# Designing a minibinder against Clostridium acyl-ACP thioesterase

The target, acyl-ACP thioesterase from Clostridium: MSKSFTKKYEIHYYEVNSKMRCKLPSIINFLEDVGTQQSESLGGGIEYCKKNNCGWVFYKYDIKIHRYPLFGETISITTEPVGFKKFYGLRNYKINDEAGNIIGEGSALFFLIDIEKRRPMRIQQEQYDFYGVDGDIDYNISMDKIEKIDENQYNKQFSIRYSDIDSNNHVNNVKYFEWAMEAIPLDVINNYELRRIKVIFEKETNYGEVISSSATIKVLDDNKLKSYHTIRNAEDVDAALIEAEWEKCAH

The starting minibinder: MTFEEVEKALSGKDEEELLDAVGEQIKKAYRVRKSGEMTKEEEEEIYEHIADLMKKHWEENFFRLF

A model of the two together, with the target as the first chain:
Amino acid sequence: MSKSFTKKYEIHYYEVNSKMRCKLPSIINFLEDVGTQQSESLGGGIEYCKKNNCGWVFYKYDIKIHRYPLFGETISITTEPVGFKKFYGLRNYKINDEAGNIIGEGSALFFLIDIEKRRPMRIQQEQYDFYGVDGDIDYNISMDKIEKIDENQYNKQFSIRYSDIDSNNHVNNVKYFEWAMEAIPLDVINNYELRRIKVIFEKETNYGEVISSSATIKVLDDNKLKSYHTIRNAEDVDAALIEAEWEKCAH
Amino acid sequence: MTFEEVEKALSGKDEEELLDAVGEQIKKAYRVRKSGEMTKEEEEEIYEHIADLMKKHWEENFFRLF
Repeated sequence: MSKSFTKKYEIHYYEVNSKMRCKLPSIINFLEDVGTQQSESLGGGIEYCKKNNCGWVFYKYDIKIHRYPLFGETISITTEPVGFKKFYGLRNYKINDEAGNIIGEGSALFFLIDIEKRRPMRIQQEQYDFYGVDGDIDYNISMDKIEKIDENQYNKQFSIRYSDIDSNNHVNNVKYFEWAMEAIPLDVINNYELRRIKVIFEKETNYGEVISSSATIKVLDDNKLKSYHTIRNAEDVDAALIEAEWEKCAH
Repeated sequence: MTFEEVEKALSGKDEEELLDAVGEQIKKAYRVRKSGEMTKEEEEEIYEHIADLMKKHWEENFFRLF
């Protein structure tokens, strides 16, 4: 039976926007942190991976936010690796407020990578044991598809900065969310809240590159928008595809 | 079960189709080993081949963890 792990997060002043509401990138950082903390606590963390010349990569995200927590609020995030299949698996997240209400949820699809061979590798039996996963699931793991559209209404460019590089010497995944949001017109940011975001990571980007962030907005109805994003590297190759759903603010 | 059969099964797939095809090949390899038609060592070689094919398909996409 797979093991869950819960961590509490107090929302700090540097994690909120000008409306004192927790930012989407901050929530993504919490999701990545809670998974990392579980791995460390179970023995499948940094030392294990270094010894075994392997590492985990998150490939797809599908995250829903029903309410953004406020400055000073404490939330609980619970994560669980719900299934493995030799090379890849699915991890779930649940976000609760202090009263126990669900304010967000999501899933991530991830691979175990052989660092030396630079390719997927089979998940070691020890990893199944660490997480309490009894064996491979008997069905294929799938997540909702992300659509790439042929239109680019809004475009911005960003230089990859030193501060964008994480402890693994790669661009922190959270930056792709930030770059996607920066392409959205401020009017949308001010009058709509992002309710769902799906991301697929296709190619890494590196310090010193200039990336492009393109977005197209489609009106679904009077209260709902959908945005389509493409992040491209310096060679104009897709690095990430993103779909987001937005709902008009109540106030 | 041959390397060529696996390669054909994974060929020409988009990302979503590739993951489904990989899952099916994993299931097939297990069944063939369980039936006695393949040794455990041969099953391992099939998994290594699948990993190489996945690398070829998404070569630059899979090294984001370094």

All structures and outcomes here are computed predictions, not measurements.

## The helices and the C-terminal loop

The first variant applies E48A + R64F to the starting design, the initial incumbent. Binder Glu48, in helix 3, forms salt bridges with target Lys117 and Arg119, while Arg64, in the binder's C-terminal loop, hydrogen-bonds to target Asn173. The change seems to hurt predicted binding. No reliable complex emerges; losing the salt bridges is a plausible cause, but the two mutations cannot be separated.

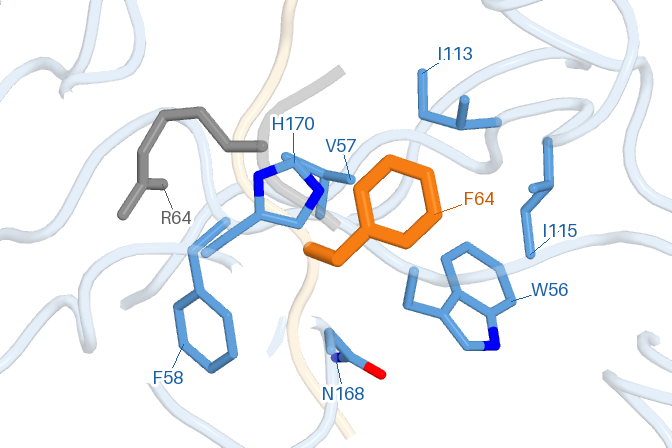
R64F, with the old side chain in gray, the new one in orange, and target residues including Trp56, Val57 and His170 in blue. Only one of the repeated predictions is pictured each time, with dashes for its possible hydrogen bonds; the description keeps to bonds found in a majority of the models.

E16V replaces a helix 2 glutamate that pairs with target Lys60 and rests against Lys145. In a word, the prediction is neutral. Valine keeps the Lys145 contact without the salt bridge, suggesting that this charge pair contributes little here.

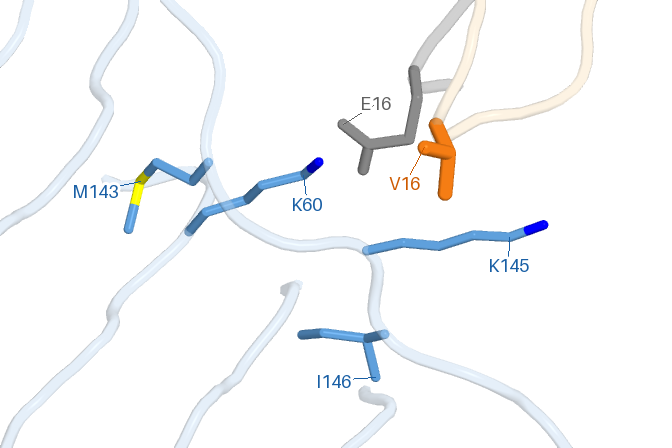
E16V beside target Lys60, Lys145 and Ile146.

N61Y enlarges a residue at the end of helix 3 that only grazes target Glu202 and Lys203. The model suggests that affinity stays where it was. Tyrosine lies against Glu202, but binder Arg64 leaves target Phe201, so gain and loss may cancel.

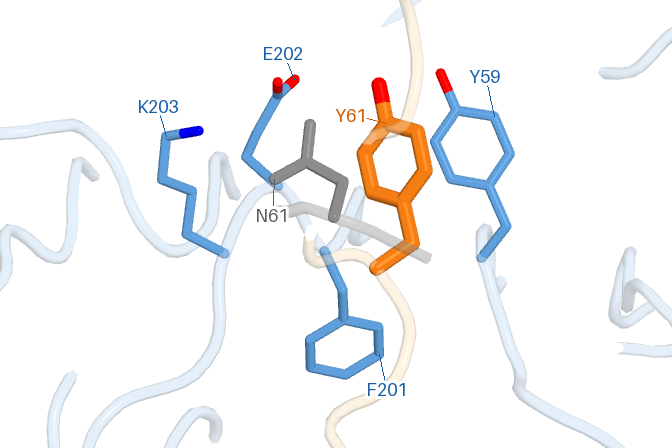
N61Y with target Phe201, Glu202 and Lys203.

F66I alters the binder's terminal residue, which sits against target Ile115. Per the model, binding moves neither up nor down. Isoleucine keeps that hydrophobic contact, so the ring appears dispensable. Binder Arg64 also loses its hydrogen bond to target Asn173 at no evident cost.

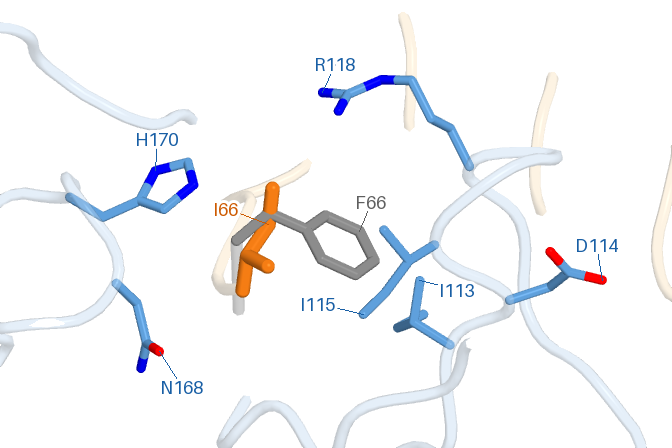
F66I near target Ile113, Ile115 and Arg118.

E60P changes a helix 3 residue with no persistent target contact. With this mutation, predicted affinity falls. The binder can no longer be placed with confidence. Proline lacks the amide hydrogen that helical bonding needs, so it probably distorts the end of the helix.

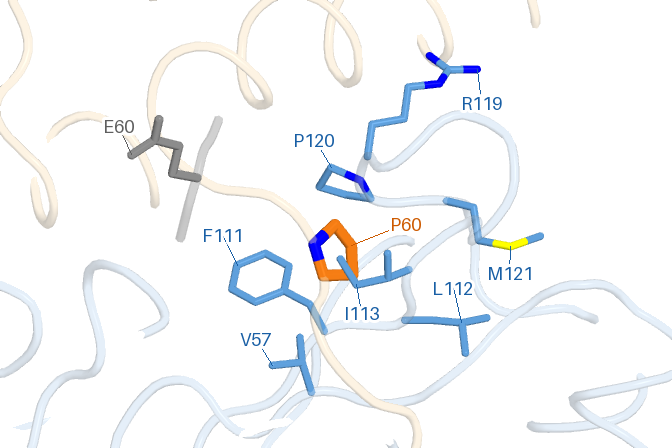
E60P laid onto the earlier design's pose, with target Phe111, Ile113 and Pro120.

E48W replaces the glutamate that bridges to target Lys117 and Arg119. By the model's reckoning, this variant binds more weakly than the incumbent, and its pose is uncertain. This time the mutation stands alone, supporting the inference that this basic patch prefers a carboxylate, although tryptophan's bulk may also interfere.

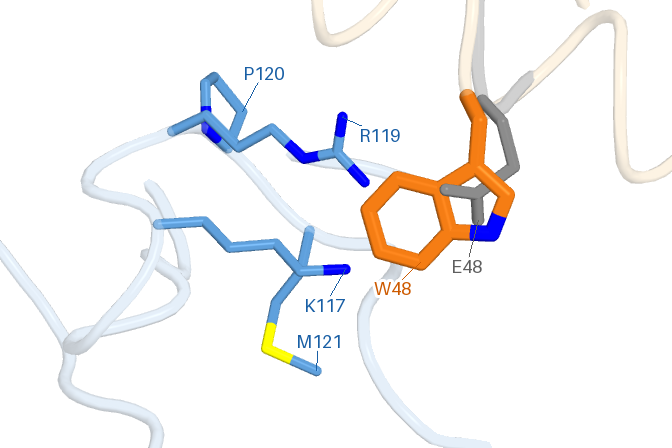
E48W beside target Lys117, Arg119 and Pro120.

## Around target Glu202 and along the helix faces

E15S + F66L changes a helix 2 glutamate pressed against target Glu202, along with the phenylalanine on target Ile115. The pair seems to help predicted binding, and this variant becomes the incumbent. Binder Ser15 hydrogen-bonds to Glu202 and, through its backbone, to target Tyr59, while Leu66 only brushes the target. Binder Asp20 also gains a salt bridge to target Lys145. Relief of repulsion between two acids is the likeliest explanation, though neither mutation is tested alone.

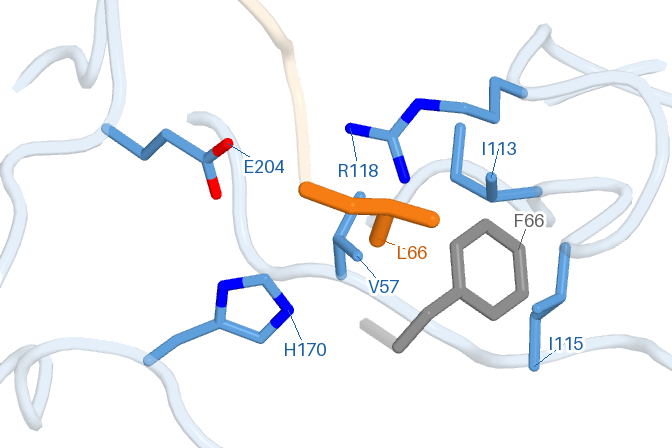
F66L, with the old binder laid onto the new pose, near target Ile113, Arg118 and His170.

In A51V + F62Y, the original helix 3 alanine lies against target Phe87 and Arg119, and the loop phenylalanine makes a backbone hydrogen bond to target Lys203. The predicted verdict, in a word, is worse. Tyrosine bonds to target Glu202 and valine reaches target Pro120, but binder Ile50 and Met54 both lose Phe87. The branched valine may crowd its neighbors off that ring, although tyrosine could share the blame.

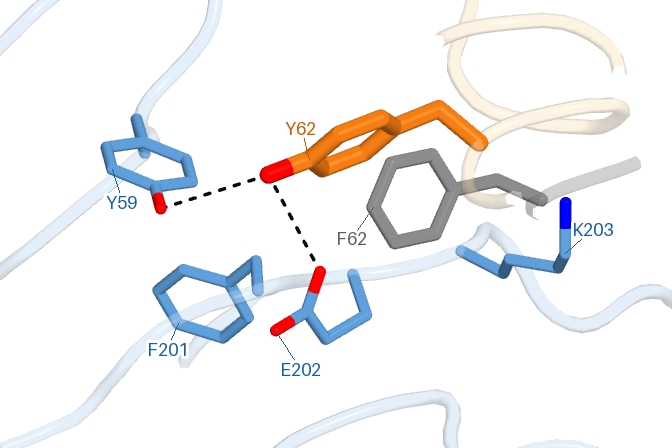
F62Y with target Tyr59, Glu202 and Lys203.

F63L + R64S shrinks two loop residues that, in the incumbent, lean on target Lys203 and Glu204, respectively. The model suggests that affinity is unchanged, so the incumbent stays. The new residues form backbone-to-backbone hydrogen bonds with target Glu202 and Glu204. Such bonds need no particular side chain, which may explain the tolerance.

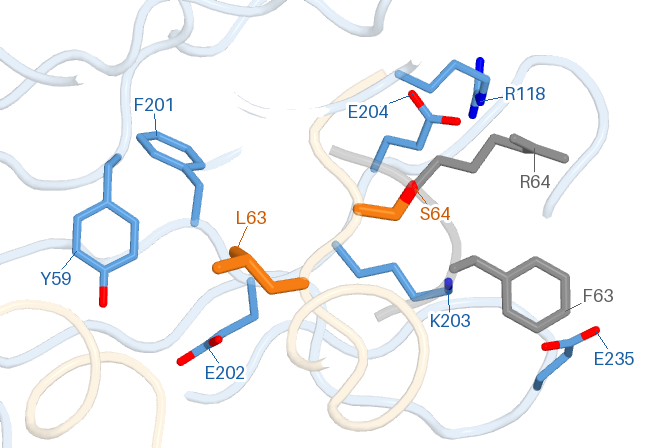
F63L + R64S along target Glu202, Lys203 and Glu204.

F62V replaces the residue whose backbone bonds to target Lys203. Per the model, binding stays level with the incumbent. Valine makes only slight contact with target Glu202, while binder Leu66 takes over from Leu65 on target Val57. The loop appears to absorb the change by rearranging.

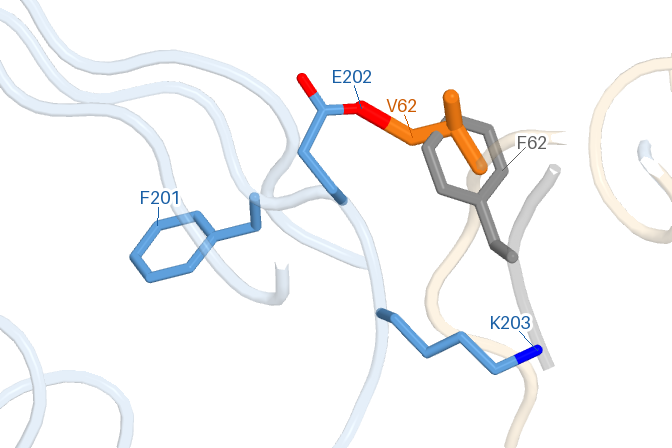
F62V near target Phe201, Glu202 and Lys203.

G23S + F63Y adds two hydroxyls, at a helix 2 glycine that skims target Lys85, Tyr88 and Asn140, and at the phenylalanine against target Lys203. With these mutations, predicted affinity holds steady, and neither is kept. Serine hydrogen-bonds to target Tyr88 and Asn140, and tyrosine to target Tyr59. The new bonds may only repay the cost of stripping water from these polar groups.

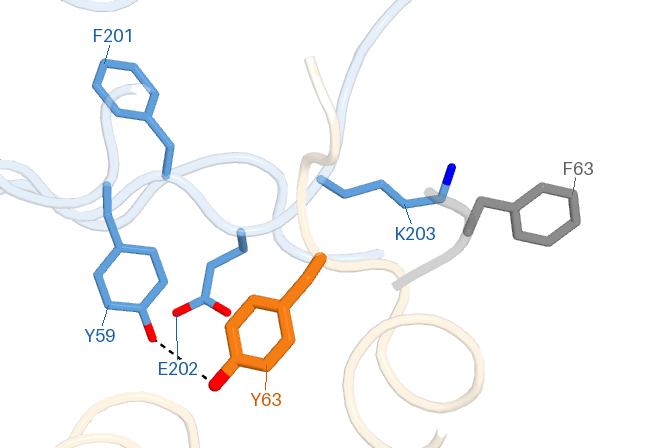
F63Y, with the old binder laid onto the new pose, beside target Tyr59 and Glu202.

K27Y + D52V replaces a helix 2 lysine lightly touching target Lys85 and Asp138, and a helix 3 aspartate paired with target Arg119. By the model's reckoning, the variant binds about as well as the incumbent, which is retained. Tyrosine settles against Asp138 and the salt bridge disappears. Either that bridge matters little or the new packing offsets its loss.

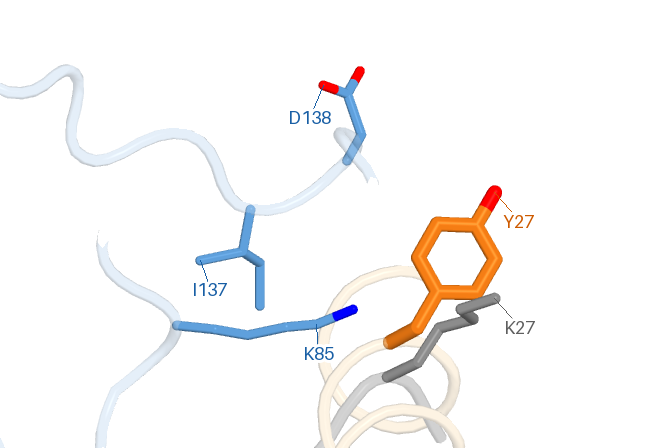
K27Y with target Lys85, Ile137 and Asp138.

A51M + F63E lengthens the alanine facing target Phe87 and Arg119 and replaces the ring on target Lys203 with an acid. The change seems to hurt predicted binding badly, leaving no dependable pose. Both variants that enlarge binder Ala51 fare worse, suggesting limited room, but each carries a second mutation. Here the new acid could also repel target Glu202 and Glu204.

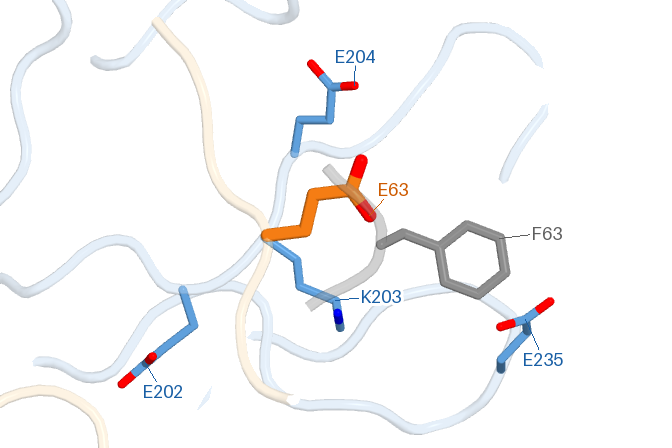
F63E laid onto the earlier design's pose, among target Glu202, Lys203 and Glu204.

## Helix 2, from target Tyr59 to Lys85

S15F removes the serine that hydrogen-bonds to target Tyr59 and Glu202. Summed up in a word, the prediction is worse. The ring lies against target Tyr59 and Phe111, but both hydrogen bonds go, and binder Glu16 loses target Ile146 and Ile200. A small polar residue seems to suit this site better than an aromatic one.

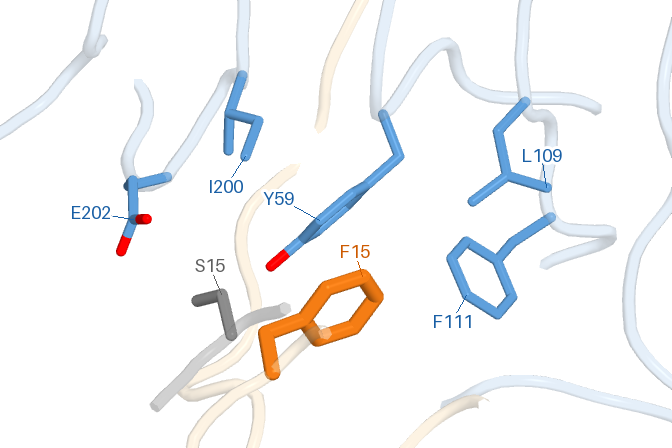
S15F among target Tyr59, Phe111 and Glu202.

L19V shortens a leucine that rests on target Tyr88 and Phe111. The model suggests that affinity ends up far higher, and the variant becomes the incumbent. Valine keeps both contacts and adds target Tyr59, to which binder Ser15 and Glu16 gain hydrogen bonds. Those bonds also appear with A51V + F62Y, so the likelier cause is valine's own fit among the aromatic rings.

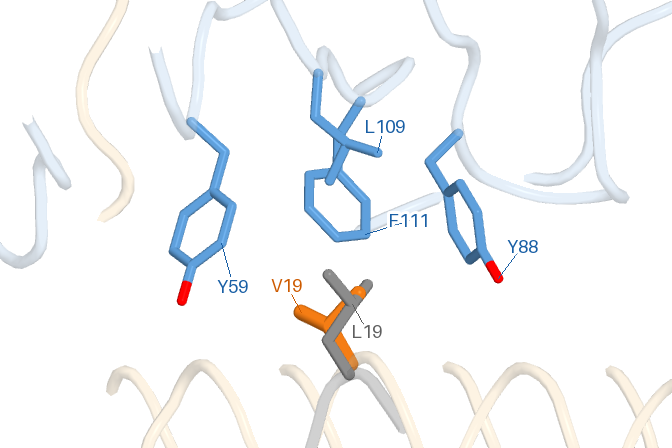
L19V surrounded by target Tyr59, Tyr88, Leu109 and Phe111.

K27S trims a lysine that now only grazes target Asp138. Per the model, binding moves upward, and the mutation joins the incumbent. Serine hydrogen-bonds to target Lys85. Removing a positive charge near that lysine may contribute, but K27Y + D52V also removes it with no net gain, so the hydrogen bond may be the difference.

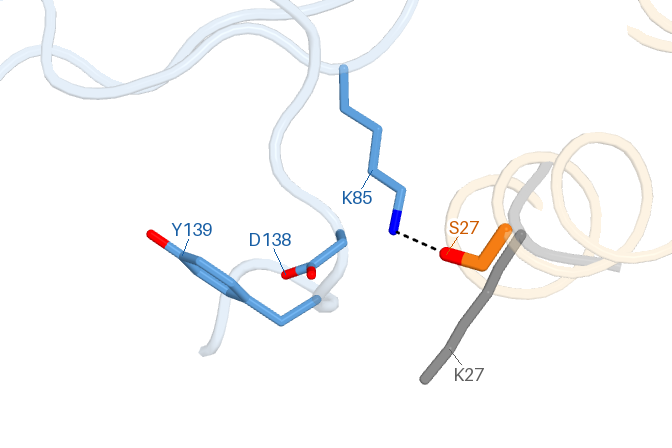
K27S beside target Lys85, Asp138 and Tyr139.

## Packing by helix 3 and the loop

Y47R + F62R replaces two binder aromatics: Tyr47, against target Lys86 and Arg122, and Phe62, now against target Lys203 and Val237. With these mutations, predicted affinity falls sharply. There is no trustworthy pose to inspect, but both arginines would sit near positive target residues, so repulsion and lost packing are reasonable suspects.

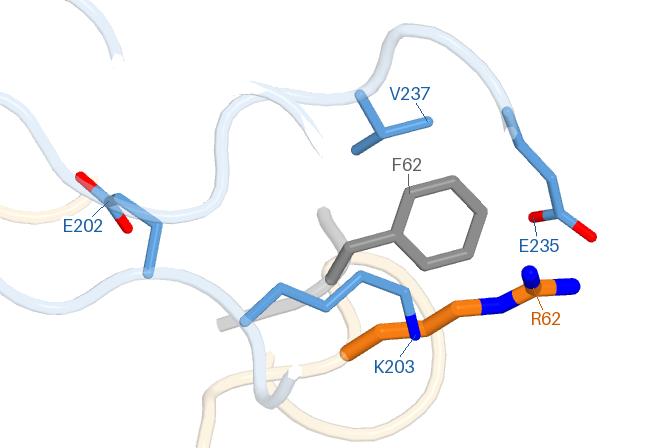
F62R laid onto the earlier design's pose, near target Glu202, Lys203 and Val237.

L65E + L66D makes the binder's tip acidic. Its Leu65 lightly touches target Val57 and Ile113, while its Leu66 now nestles against both and target Ile115. By the model's reckoning, this variant is a far weaker binder than the incumbent. Neither acid holds a steady contact, and binder Asp20, over in helix 2, loses its salt bridge to target Lys145. The charged side chains probably prefer water to this hydrophobic patch.

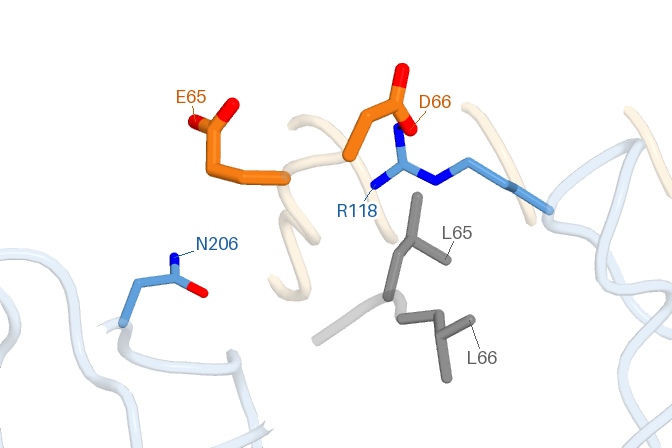
L65E + L66D, with the old binder laid onto the new pose, near target Arg118 and Asn206.

## The interface as a whole

The best design carries E15S + L19V + K27S + F66L and is predicted to bind far better than the start, in a confidently modelled complex.

Its sequence: MTFEEVEKALSGKDSEELVDAVGEQISKAYRVRKSGEMTKEEEEEIYEHIADLMKKHWEENFFRLL

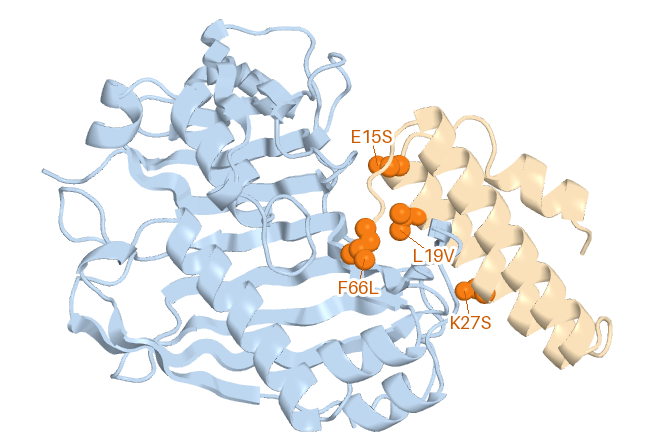
The final complex, with the target in pale blue, the binder in pale orange and the side chains that differ from the start as orange spheres.

On binder helix 2, the predictions favor compact side chains. The clearest case is Val19, set among target Tyr59, Tyr88 and Phe111. On either side of it, small hydrogen-bonding residues are preferred: Ser15 facing target Glu202, and Ser27 facing target Lys85.

On helix 3, they favor an acidic Glu48 against the basic patch around target Arg119. Paired mutations suggest, less firmly, keeping binder Ala51 small against target Phe87 and binder Tyr47 aromatic against target Lys86 and Arg122. The C-terminal loop accepts several uncharged substitutions, but a hydrophobic tip is favored for target Val57, Ile113 and Ile115.

The predictions disfavor proline in helix 3 and large aromatics at binder positions 15 and 48, and probably also an acid at 15 and new charges in the loop. Extra contacts alone are a poor guide, since several variants add them with no predicted gain.